Client: How does a binder grip an exposed hydrophobic patch while satisfying the backbone groups and charges around it? That is the problem on my target, a copper-binding protein from Pseudomonadota.

The target sequence: MKTHFAIAAVATLALSGLAYAKGDLTLKPTELEELTVGLGDSGFGVSQQKYELETGKSYTLTIKSTGKKECAWQSPGLFQNIFLRKVEAGGMEIKAVHLTELEFEEEGEAEMFFVPIKPGNYAWYCKGMEERGMKGEFIVK

My starting 72-residue minibinder: GEEEEEREEYAALVAEKFIRLYRENPGNEAVVIRPFLIQVSDEPDVLPLIIEYLRSKGYYEVVRKVEEELAQ

Consultant: The binder's first two helices cover target F83, V97 and I117, while an acidic loop pairs with target R85 and K95. All structures and outcomes here are computed, not measured, and may be mistaken. Each step edits the best binder so far, the baseline.

Client: Is L13D/R20L predicted to be the better binder?

Consultant: No, predicted worse. Binder L13 rests against target V97, and binder R20 hydrogen-bonds to the backbone of target Q80. The variant has no reliable pose, plausibly because both edits reverse the local polarity.

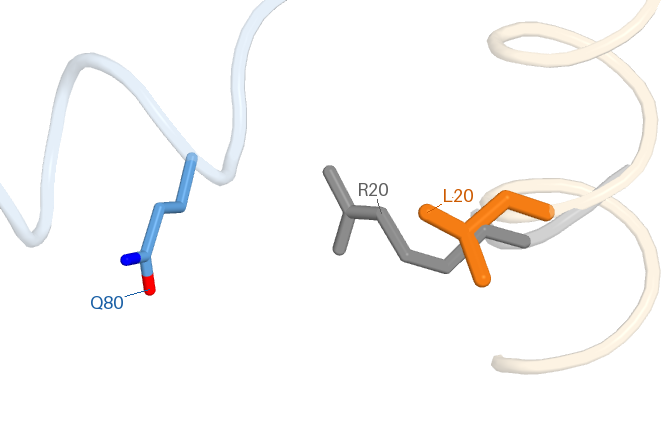
R20L beside target Q80, with the old side chain gray, the new one orange and the target blue. These views use one predicted model apiece and draw its polar contacts as dashes; the text follows the consensus of the predictions, so the two can differ.

Client: What would you expect from V32L/E68Y?

Consultant: Expect roughly unchanged binding. The pose shifts and binder residue 32 trades target F83 for I117, one hydrophobic partner for another. Binder position 68 makes no lasting contact either way.

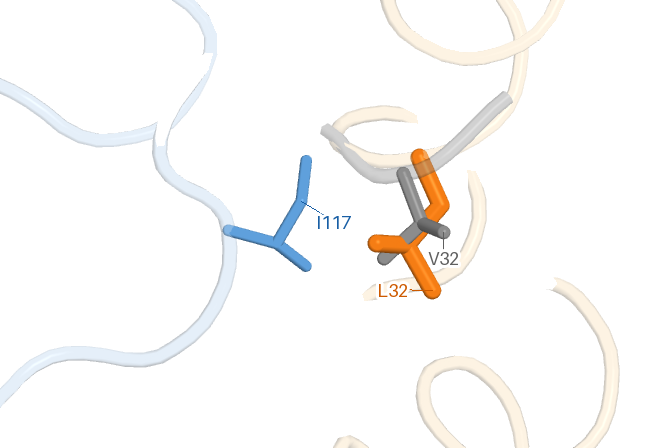
V32L near target I117, with the old binder overlaid on the new pose.

Client: Should K17R/V31A be considered a gain-of-binding variant?

Consultant: Yes, it gains predicted binding and becomes the baseline. Binder R17 keeps lysine's hydrogen bonds to the target backbone at I82 and V97, adds others to the F79 backbone and H98, and lies against target F83. Arginine's broad array of donors probably suits this site, though the pose also moves and V31A removes faint contacts with target T55 and I117.

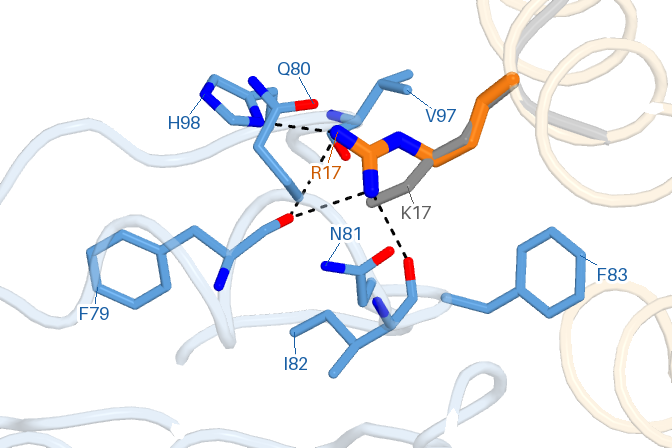
K17R among target F79, I82, F83, V97 and H98, with the old binder overlaid on the new pose.

Client: If built, would E24I/E43A beat the baseline?

Consultant: Probably not; it is predicted to fall far short, with no dependable pose. Binder E24 only grazes target N81 and K118, but binder E43 forms a salt bridge with target K95. Removing either acid near these lysines could contribute.

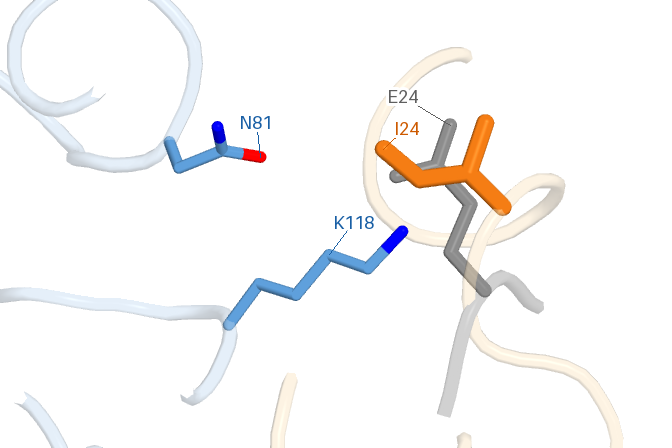
E24I near target N81 and K118.

Client: Is D42N likely to gain or lose affinity?

Consultant: Likely neither; predicted affinity holds. The neutral amide gives up the salt bridge to target R85, while the shifted pose settles binder R17 against target H98. That bridge seems dispensable here, but the baseline keeps D42.

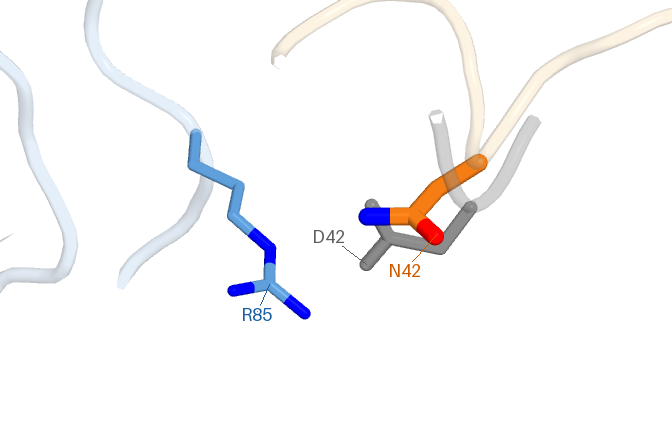
D42N beside target R85.

Client: Verdict on F36L?

Consultant: Beneficial in the prediction, so it carries forward. Both side chains contact target F83, but the smaller leucine may let the helices seat better. Binder E24 gains a salt bridge to target K118 and binder Q39 a hydrogen bond to the backbone of target R85, while binder P35 leaves target G56.

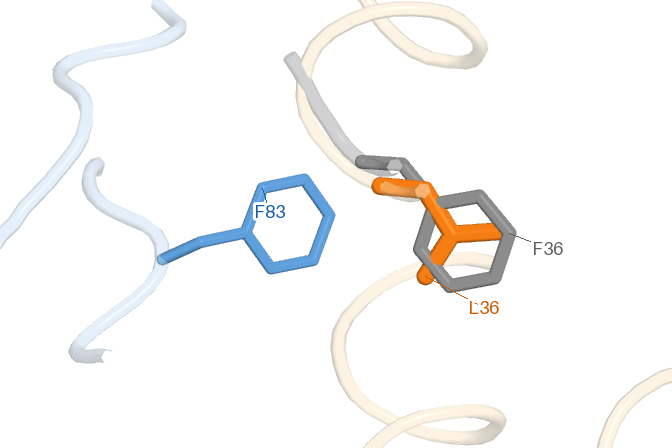
F36L beside target F83.

Client: Is Q39Y predicted to bind better?

Consultant: No, predicted worse. Tyrosine spreads over target F83, L84 and R85, keeping glutamine's backbone hydrogen bond to L84 but losing the one to R85. Despite the added contact, the ring may be too bulky here.

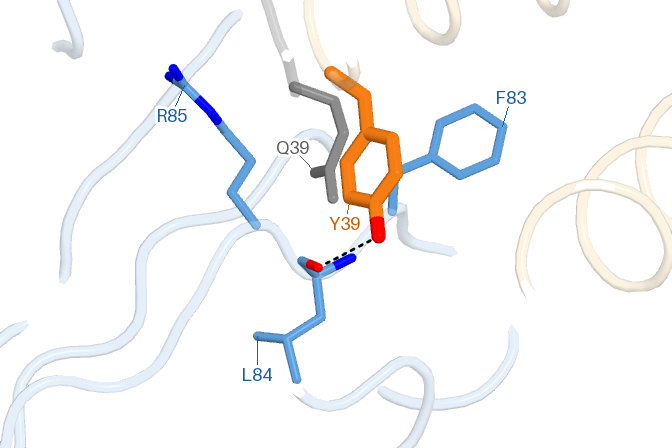
Q39Y against target F83, L84 and R85.

Client: What would you expect if L21Q/L70Y were applied?

Consultant: Expect much weaker binding, with no trustworthy pose. Binder L21 covers target F83 and I117, where a polar amide probably fits poorly. Binder L70 only brushes target G17 and Y20, but this step cannot separate the edits.

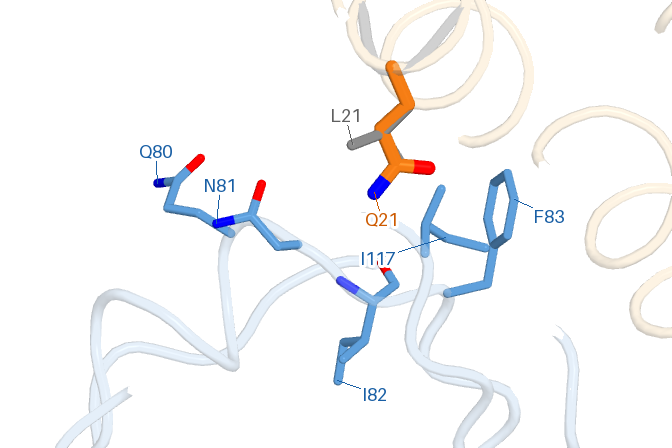
L21Q near target F83 and I117, with the variant overlaid on the earlier pose.

Client: Does L13I/L70F count as a gain of binding?

Consultant: No, it is predicted to lose heavily. Binder I13 still meets target V97, and binder F70 skims target G17. Binder R17 stops packing against target V97, and binder Q39 loses its bond to target R85. These modest changes don't fully explain so large a drop.

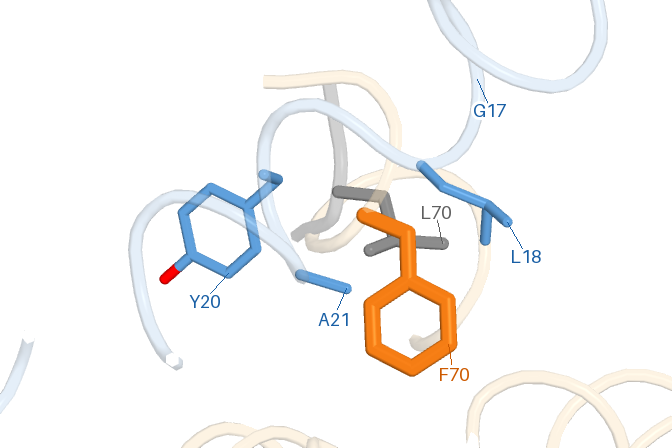
L70F near target G17, L18, Y20 and A21.

Client: Would E9R beat the baseline?

Consultant: Probably not; they are predicted to be even. This first-helix position has no stable contact with the target, whichever charge it carries.

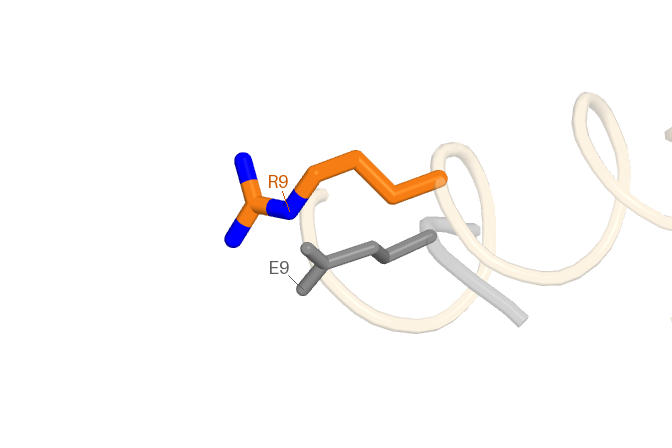
E9R, with no target residue close enough to show.

Client: Assess whether R34K/D42H gains or loses affinity.

Consultant: It is expected to lose affinity. Binder position 34 stays unengaged, while histidine replaces the salt bridge to target R85 with a hydrogen bond and packing. Binder Q39 loses its hold on target F83 and R85, so the ring may disturb its neighbors.

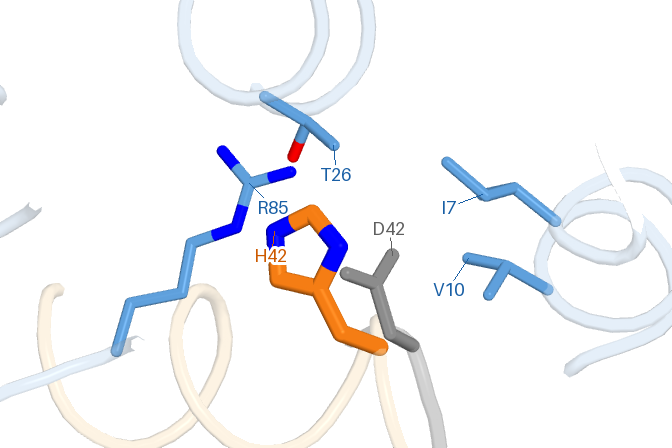
D42H with target I7, V10, T26 and R85, with the old binder overlaid on the new pose.

Client: Your verdict on P35G/L70V?

Consultant: Predicted beneficial, and both edits join the baseline. Binder P35, in the second helix, presses on target F83, V115 and I117, which glycine hardly reaches; binder V70 just grazes target Y20. The pose shifts, bringing binder L21, N25 and I38 against target N81, K118 and S58, respectively. That repacking may outweigh the lost links from binder E24, V32 and Q39 to target K118, I117 and R85.

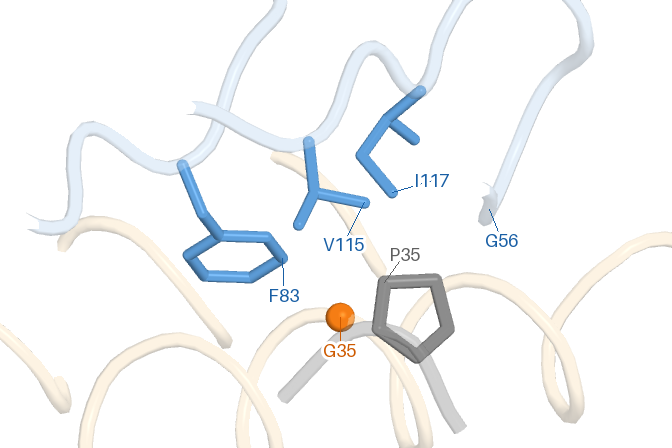
P35G near target G56, F83, V115 and I117.

Client: Is E24L/D42Q predicted to be the better binder?

Consultant: No, predicted worse. Binder position 24 stays marginal. Binder D42 now bridges to target R85 and K95, though close to the target's acidic E93, whereas glutamine scarcely reaches R85. As the pose moves, binder Q39 regains its bond to target R85, but binder R17 loses its bond to target V97. These losses may matter together.

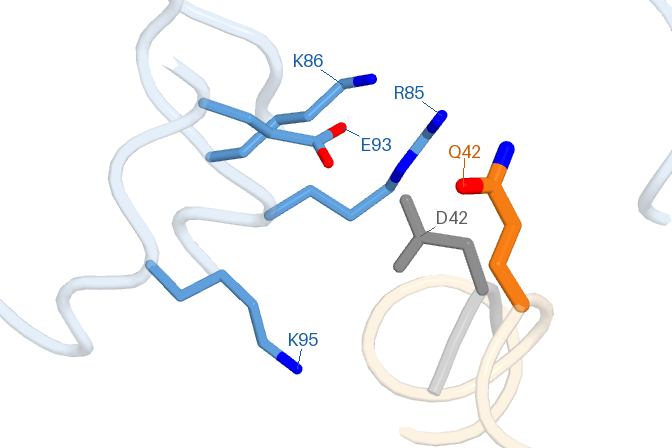
D42Q among target R85, K86, E93 and K95.

Client: What should I expect from R17L/A71S?

Consultant: Expect weaker binding, likely. Leucine retains the packing against target F83 and V97 but cannot make arginine's hydrogen bonds, the probable cost. Binder S71 brushes target Y20, and binder L21 slips off target N81 in the altered pose.

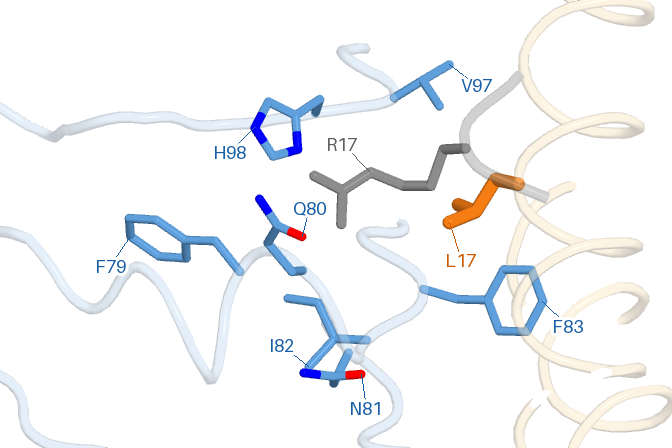
R17L among target F79, I82, F83, V97 and H98.

Client: Is A31V/Q39A a gain-of-binding variant?

Consultant: Yes, it gains computed binding and becomes the baseline. The restored binder V31 sits against target T55. Binder A39 keeps contact with target F83 but forgoes the backbone bond to target L84, and the pose shifts binder I38 off target S58. Valine's packing, alanine's compactness or both may help.

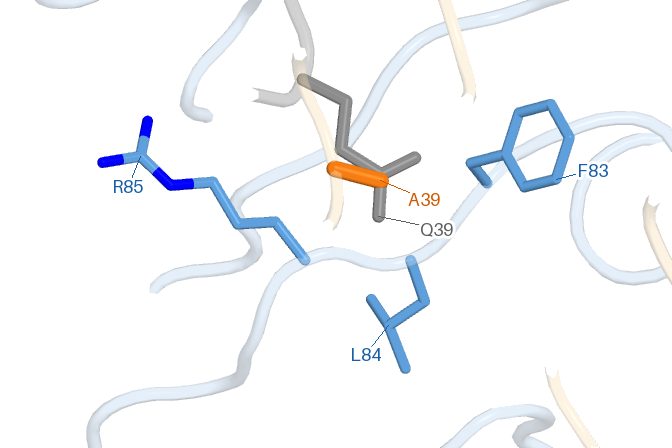
Q39A beside target F83, L84 and R85.

Client: Assuming R17Y/A71L were built, would it beat the baseline?

Consultant: Probably not; it is predicted to fall short. Tyrosine bonds to the target backbone at F79, Q80 and I82, but only packs against V97 and H98, where arginine makes hydrogen bonds. The pose shifts and binder Y10 and L13 leave target V97, which may explain the loss. Binder position 71 stays unengaged.

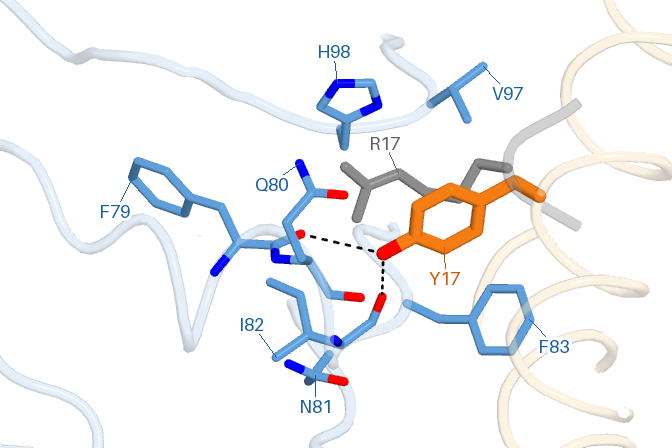
R17Y among target F79, Q80, I82, F83, V97 and H98.

Client: Would I19L/P48R gain or lose affinity?

Consultant: Likely neither; modelled affinity holds. Neither binder position engages the target before or after, although binder L13 loses contact with target V97.

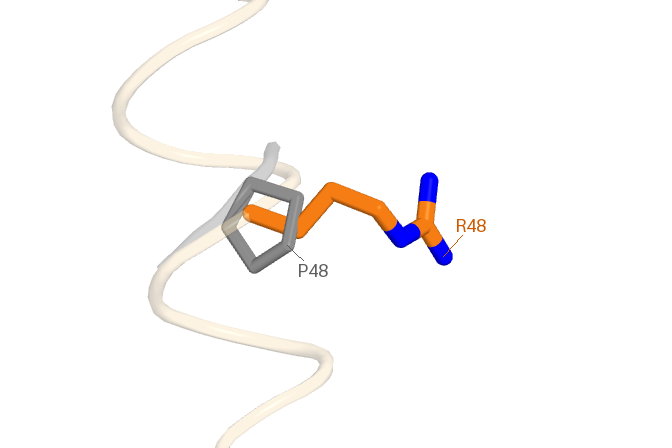
P48R, with no target residue near enough to draw.

Client: Which design comes out best overall?

Consultant: The one carrying K17R/P35G/F36L/Q39A/L70V, with V31 restored. It is predicted to bind far better than the start, with a confidently modelled interface.

Its sequence: GEEEEEREEYAALVAERFIRLYRENPGNEAVVIRGLLIAVSDEPDVLPLIIEYLRSKGYYEVVRKVEEEVAQ

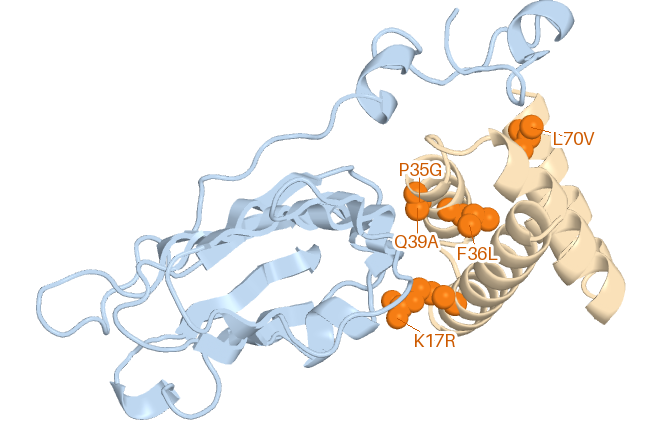
The final complex, with the target pale blue, the binder pale orange and side chains that differ from the start as orange spheres.

Client: So what does this target want from a binder?

Consultant: The predictions favor hydrophobic cover for target F83, from binder F18, L21, V32, L36 and A39, and for target V97, from binder Y10 and L13. Between those patches they favor arginine at binder position 17, donating hydrogen bonds to the target backbone and H98. At the rim, binder R20 bonds to target Q80, and binder D42 and E43 pair with target R85 and K95, although asparagine appears tolerated at 42.

Along the binder's second helix, they lean toward smaller side chains at 35, 36 and 39, and away from aromatics at the latter two. They also disfavor variants with polar replacements at binder 13 or 21, aromatics at 70, or leucine or tyrosine at 17, though those warnings all rest on paired edits.